Improving a minibinder against an actinomycete RNA ligase

The target is a 2',5' RNA ligase from Actinomycetes, possibly one domain of the full protein. The site of interest is a surface formed by two helices and their neighbouring loops.

Target sequence: MFLPHRSPGQDWLGVLIAIPEPWVTQLTELRLSLGDLQGSRVPAHITILPPTPFPTGERPEVIRHLREVAKHHSPFRVTLKGSDSFRPLSQVAFLSLSEGAAECANLADEVRTGPLDIEQRFPYHPHVTLAQDVDDPALDLALDLGANFEASWLVPGFRLDRVDENGMYSTMALFDFEASSI

The binder is a helical miniprotein of 93 residues.

Starting sequence: EEEEEYKKLKKQIKEIMIELFKGINDDDTKFFKKFLETDENFNFFDFVYIYVPLRRKLKENGGDDEEYKYIIKRLSKLLRKLFKFYFKQEKQQ

Backbone model:
Amino acid sequence: MFLPHRSPGQDWLGVLIAIPEPWVTQLTELRLSLGDLQGSRVPAHITILPPTPFPTGERPEVIRHLREVAKHHSPFRVTLKGSDSFRPLSQVAFLSLSEGAAECANLADEVRTGPLDIEQRFPYHPHVTLAQDVDDPALDLALDLGANFEASWLVPGFRLDRVDENGMYSTMALFDFEASSI
Amino acid sequence: EEEEEYKKLKKQIKEIMIELFKGINDDDTKFFKKFLETDENFNFFDFVYIYVPLRRKLKENGGDDEEYKYIIKRLSKLLRKLFKFYFKQEKQQ
Repeated sequence: MFLPHRSPGQDWLGVLIAIPEPWVTQLTELRLSLGDLQGSRVPAHITILPPTPFPTGERPEVIRHLREVAKHHSPFRVTLKGSDSFRPLSQVAFLSLSEGAAECANLADEVRTGPLDIEQRFPYHPHVTLAQDVDDPALDLALDLGANFEASWLVPGFRLDRVDENGMYSTMALFDFEASSI
Repeated sequence: EEEEEYKKLKKQIKEIMIELFKGINDDDTKFFKKFLETDENFNFFDFVYIYVPLRRKLKENGGDDEEYKYIIKRLSKLLRKLFKFYFKQEKQQ
């Protein structure tokens, strides 16, 4: 797994949407079985903000920001259906969102404001990684299995994780969406 | 009846994998061959775990032969069917 450089006094922070049971276990075990060791470091998820270096002393400001962001969004449905790959650009196979992609993009856009206003060179495309940085036989199987995988649930919120130097995610905070707007 | 189909799929997949491993004569695959031949408690993910190194070894040994391509395509189809049974049995409560 590749992590961007961090300076002393920084942590890697990530923002993600959790996948509920039984799908999180199924997809995480599949990732491990395909030879992608990242499955032992983070459960299957939808990335909102990839691991980003950030000053440790500014964590409370990030948490306050994300709490405010959560107030502006409502629970929304996600449906995972269909698989694709970023080959030949990268060795990644993933599940696409047939429902909830716009809502994930809107959330990601607002997350990247205020203290997390971080320049991004490529468009955001929400997805669930099936396998990353594995060879073609593993990616081929991932795509074949993923083509018939389907899951759907109501997303109640998102979470902030810390990522360590070994790529291990640990949850720092959970943020539930509010049903009403003010 | 569906349990019998699940057991039949596991047996078919196991037999195909054992046959493919017979064509690979190196120490790196010895564990997988013995595991396939002796362990009766395989779950779906055990087959995926074995499939990836099997495919790697076949590719390394010039496994572009049309016969191997056909057998691998059939194996992938059976694994997809087995995955559907596994997913169906693991439905959220």

One target helix presents Q26, E29, L30, S33 and L34. The other presents P137, A138, L141, D144 and L145, with D135 and D136 at one end and N148 and F149 beyond the other. All structures here are computed, and every verdict on binding reflects a prediction about the interface rather than a measurement.

Each variant is compared with the baseline, the best design so far. Edited residues always belong to the binder. The first baseline is the starting design, which has no reliably modelled position on the target.

The first variant combines F44->Y and Y51->M in binder helix 3, adding a hydroxyl to one ring and replacing another with a flexible chain. Neither old residue has contacts that can be trusted. The pair is predicted to be deleterious. The variant also lacks a dependable pose, so contacts cannot explain the result, and both edits are dropped.

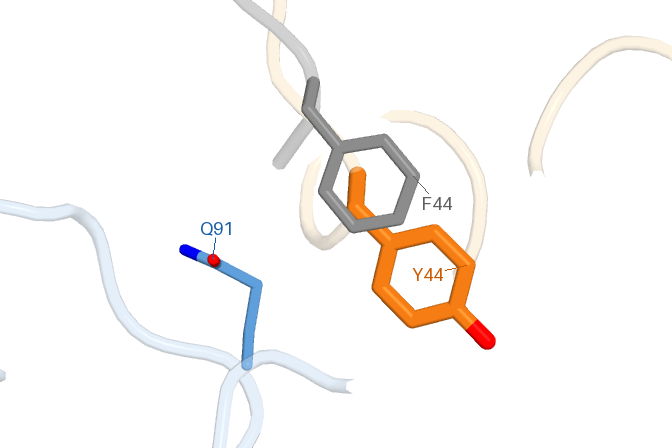
F44->Y near target Q91, with the old binder laid onto the new pose; close-ups show the old side chain in gray, the new one in orange and target residues in blue. Here and below, any dashes link polar atoms that lie close in one sampled model; the discussion ignores those that don't recur across predictions.

Next come R56->K in helix 3 and Q92->A in the binder's tail, again at positions with no assignable partners. These edits are predicted to be neutral. Exchanging one positive side chain for another and trimming the tail leaves the placement uncertain, and the baseline stays.

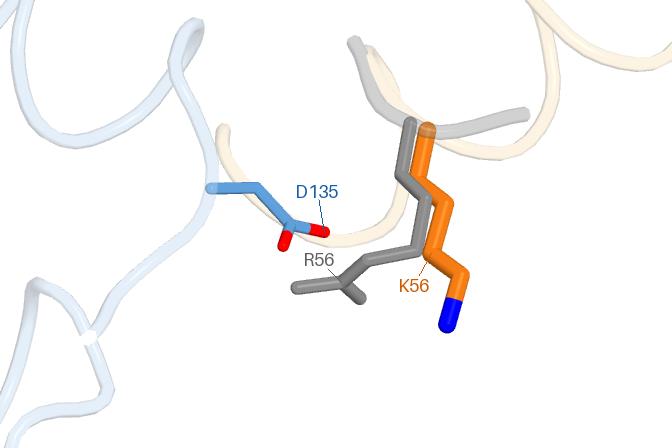
R56->K with target D135.

Another variant pairs R56->N with E90->T in helix 4, replacing two long, charged residues of unknown contacts with short polar ones. Predicted affinity rises. A pose now emerges, in which T90 packs against target Q26 and hydrogen bonds to it, while N56 grazes target D135 and P137. Short polar groups may help locate the binder at opposite ends of the site, though their contributions cannot be separated. Both edits enter the baseline.

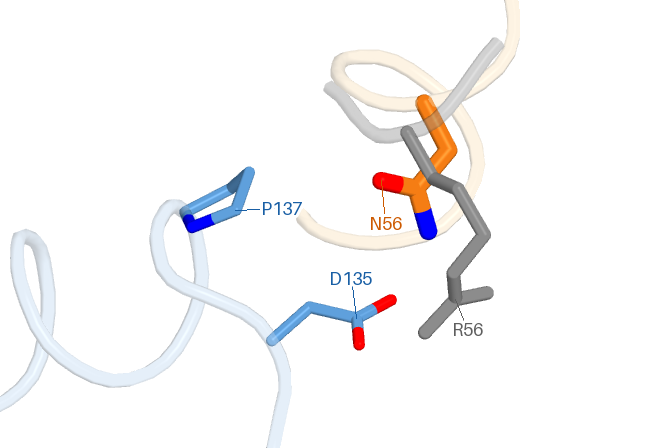
R56->N with target D135 and P137.

V48->K and F83->M alter two hydrophobic residues. V48 sits against target L30, S33, L34 and L141, and F83 against target L145 and F149. This variant is a much poorer predicted binder, with no trustworthy pose. A lysine charge among leucines is probably costly, and methionine lacks the broad face of a ring. Neither edit is kept.

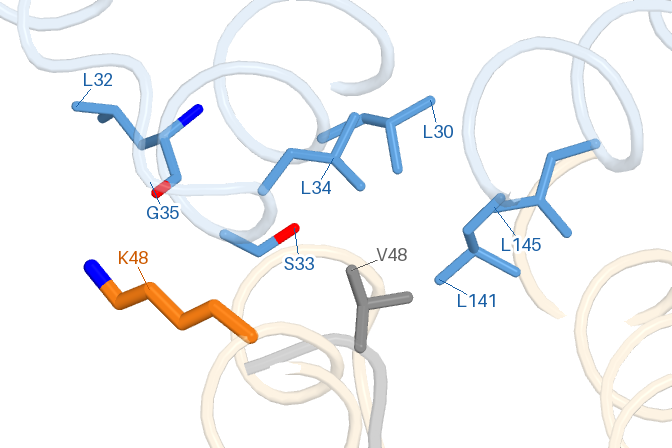
V48->K with the variant laid onto the earlier design's pose, showing target L30, S33, L34, L141 and L145.

R55->F changes a helix 3 residue resting on target P137, and F87->L changes a helix 4 residue resting on target F149. Together they are predicted to be strongly beneficial. F55 still lies against P137, while L87 keeps F149 and also reaches target Q26. A ring plausibly suits the nonpolar proline better than arginine does, and leucine may fit more easily between its neighbours. The credit belongs to the pair, and both are carried forward.

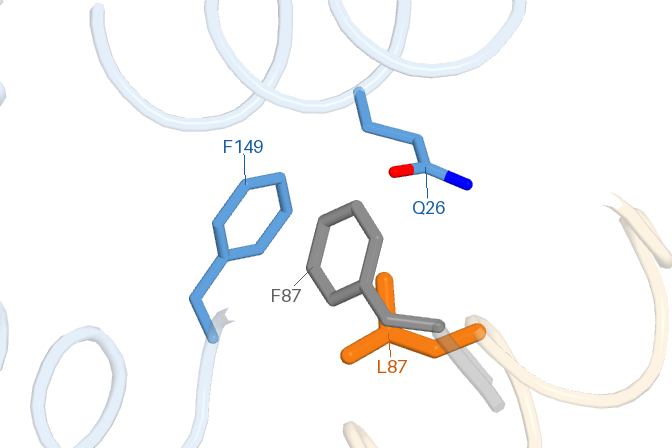
F87->L with target Q26 and F149.

The next variant carries F45->M, L79->E, Y86->L and Q93->L. In the baseline, F45 covers target E29, L30 and S33, L79 touches target L141, and Y86 leans on target Q26. Q93 has no consistent partner. Predicted affinity falls sharply, and the binder loses its defined placement. Removing two interface rings and putting a charge beside a leucine could each contribute. The whole set is discarded.

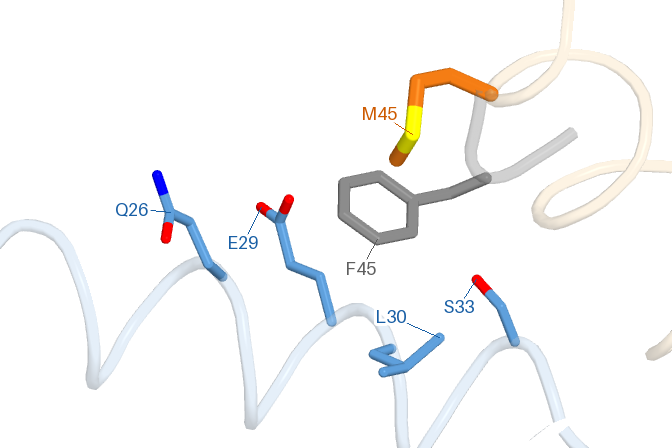
F45->M with target Q26, E29, L30 and S33.

N56->Y and R80->N both change polar contacts. N56 now hydrogen bonds to target D135, and R80, in helix 4, packs against target D144 and forms a salt bridge with it. The combination is expected to make little difference. Y56 retains the bond to D135 and rests on target P137. N80 hydrogen bonds to the backbone of D144 and to target N148, and touches target L145, while binder S76 gains a hydrogen bond to D144. These contacts may offset the lost salt bridge, which therefore seems dispensable. The baseline is unchanged.

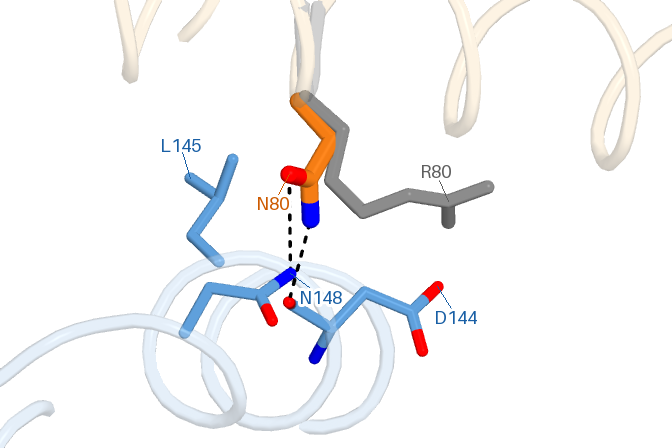
R80->N with target D144, L145 and N148.

F45->L and R80->F revisit the ring over target E29, L30 and S33 and the arginine paired with target D144. They are expected to hurt badly, and no credible pose remains. Leucine may cover too little of the target helix, while phenylalanine offers the aspartate no polar partner. Either could account for the loss, and neither is retained.

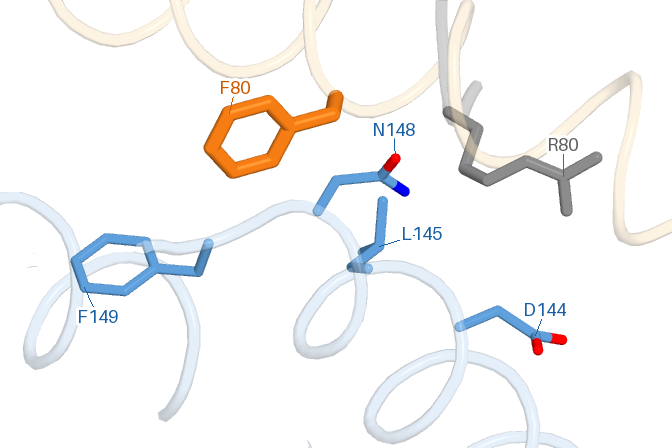
R80->F with target D144, L145, N148 and F149.

F83->M now appears with Q93->L, combining an edit against target L145 and F149 with one in the free tail. The result is a poorer predicted binder. M83 keeps L145 but loses F149, and binder Y86 loses target Q26, although binder S76 gains a hydrogen bond to target D144. Since L93 has no lasting contact either, the missing ring at 83 is the likelier cause. F83 and Q93 stay.

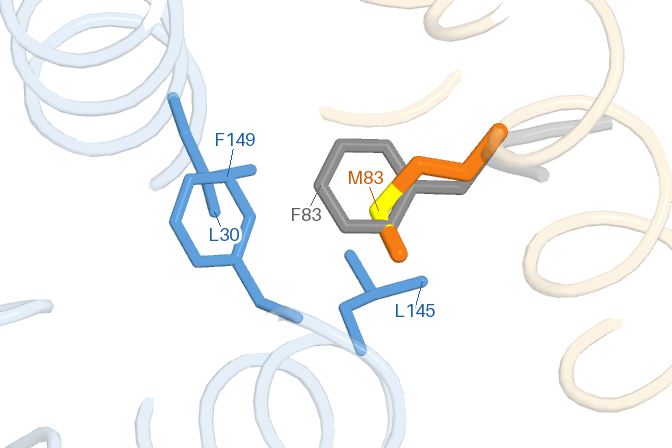
F83->M with target L30, L145 and F149.

Y51->A shortens a side chain lying on target L141, and R80->K changes the partner in the salt bridge to target D144. This pair is expected to help. A51 only brushes L141, and K80 packs on D144 without the salt bridge. Elsewhere, binder V52 gains contact with target L34, and binder K59 with target P137. Removing the bulky tyrosine may let helix 3 settle closer, though neither edit is tested alone. Both join the baseline.

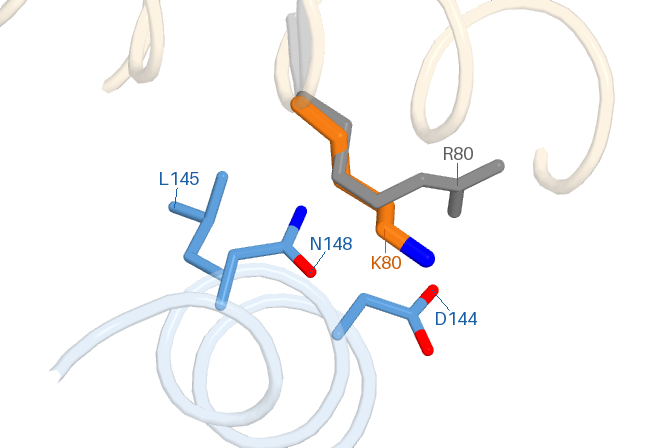
R80->K with target D144, L145 and N148.

V52->A and Y86->L reduce two side chains. V52 lies between target L34 and A138, and Y86 is against target Q26. The edits are predicted to be highly deleterious, leaving the pose unresolved. Alanine probably underfills the space between the target helices, and leucine may be a poor substitute for a ring alongside glutamine. The baseline stands.

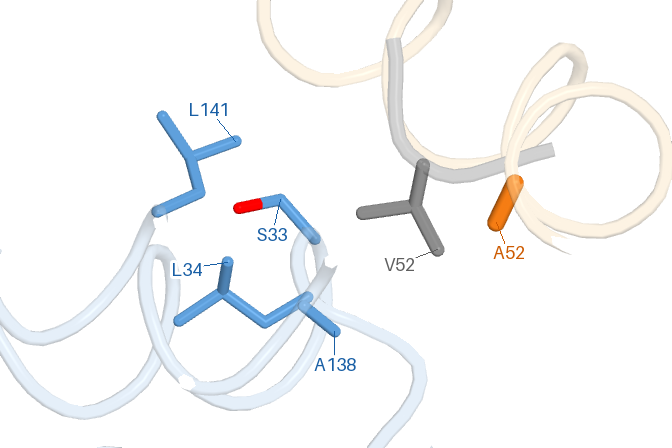
V52->A with the variant laid onto the earlier design's pose, showing target S33, L34, A138 and L141.

V52->N is then combined with S76->T, K80->H and F83->L. On the target, V52 contacts L34 and A138, S76 lightly touches L141 and D144, K80 rests on D144, and F83 meets L145 and F149. Predicted affinity drops steeply, and the placement becomes unreliable. A polar amide in the valine's nonpolar niche and the loss of the ring at 83 are reasonable suspects, but the other edits cannot be cleared. None is adopted.

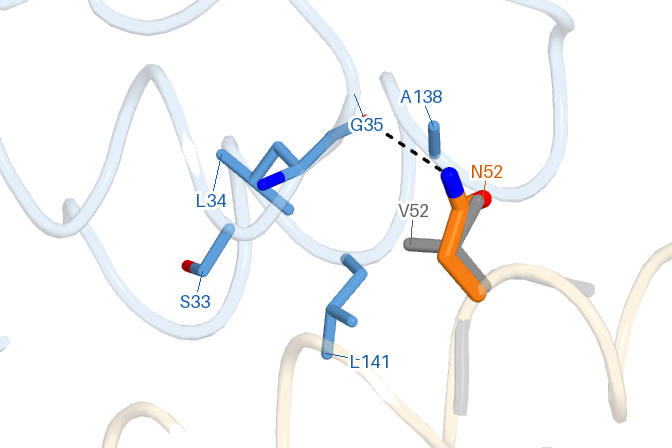
V52->N with target S33, L34, G35, A138 and L141.

V48->Q and V52->Y replace valines a turn apart in helix 3. V48 now touches target S33 and L34, and V52 touches target L34 and A138. This is a far poorer predicted binder, with no settled pose. Glutamine brings polarity to the patch and tyrosine may crowd it. With smaller, polar and larger replacements at 52 all in weaker predicted variants, that position appears to need a close hydrophobic fit, although each came with other edits. Both valines remain.

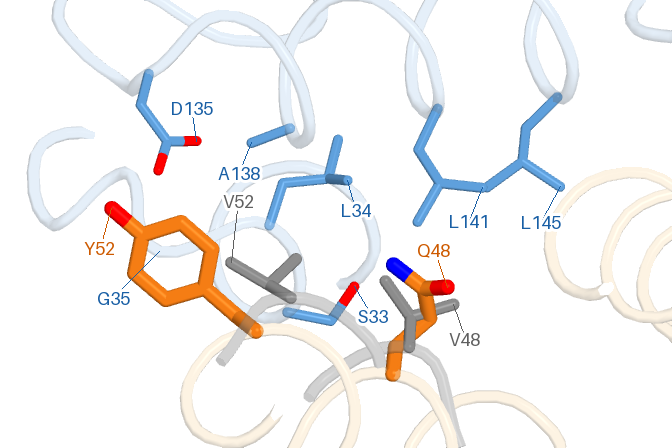
V52->Y and V48->Q with target S33, L34, A138, L141 and L145.

V48->E changes the valine against target S33 and L34, while K59->F changes the helix 3 lysine against target P137. They are expected to hurt severely, and again the binder cannot be placed with confidence. Lysine, glutamine and glutamate at 48 have all accompanied large predicted losses, suggesting that long polar side chains fit poorly whatever their charge. The effect of F59 is unknown, and both edits are left behind.

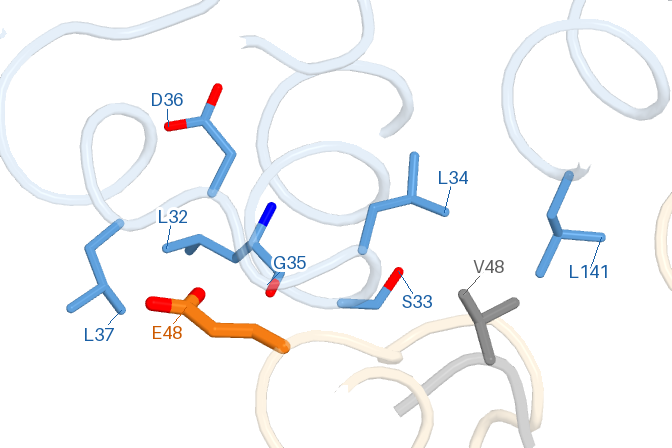
V48->E with the variant laid onto the earlier design's pose, showing target S33, L34, D36, L37 and L141.

Another set comprises Y49->K and N61->R in helix 3, with S76->V and K84->Q in helix 4. Y49 skims target S33, S76 skims target L141 and D144, and N61 and K84 have no regular partners. This variant is a better predicted binder. K49 packs against S33, and V76 against L141 and D144, while binder L79 loses its contact with L141. Q84 just reaches target N148, and R61 stays clear of the target. Valine probably covers L141 better than serine does, but the gain cannot be assigned to one edit. All four are kept.

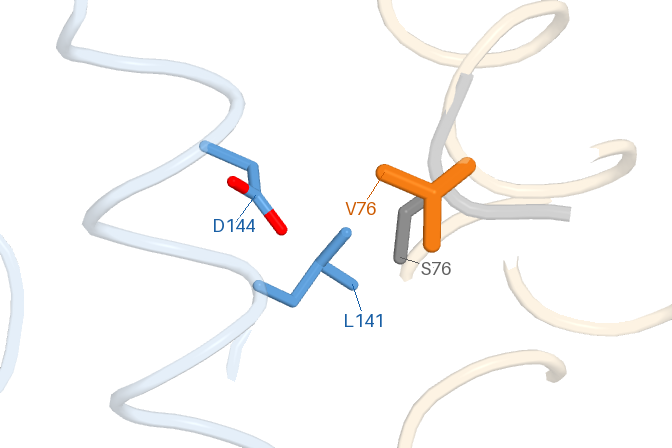
S76->V with target L141 and D144.

This variant is the best overall, a far better predicted binder than the start, with a confidently modelled interface. It carries Y49->K, Y51->A, R55->F, R56->N, N61->R, S76->V, R80->K, K84->Q, F87->L and E90->T.

Final sequence: EEEEEYKKLKKQIKEIMIELFKGINDDDTKFFKKFLETDENFNFFDFVKIAVPLFNKLKERGGDDEEYKYIIKRLVKLLKKLFQFYLKQTKQQ

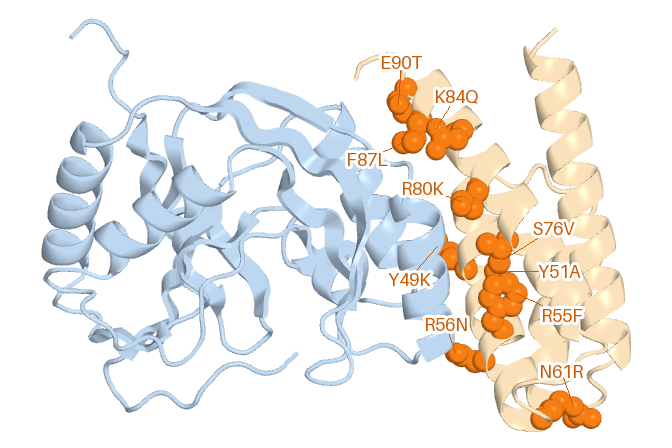
The final complex, with the target in pale blue, the binder in pale orange and side chains that differ from the start as orange spheres.

The predictions favor a binder whose helices 3 and 4 cover the target's leucine-rich surface. Compact hydrophobic residues suit the centre, with binder V48 on target S33 and L34, V52 on L34 and A138, and V76 on L141. Binder rings surround them: F45 on target E29, L30 and S33, F44 on L145, F55 on L141, and F83 on L30, L145 and F149. Target Q26 is met by binder Y86, L87 and a hydrogen bond from T90.

At the rim, the predictions favor polar side chains that can also pack, such as binder K49 on target S33, N56 on P137, K80 on D144, and K59, which lies on P137 and forms a salt bridge with D136. A salt bridge to D144 appears optional, and a small residue at binder 51 may ease the fit. Because the edits came in groups, the cautions for single positions are inferences: avoid charged or polar residues at 48, changes in size or polarity at 52, and loss of the rings at 45, 83 and 86.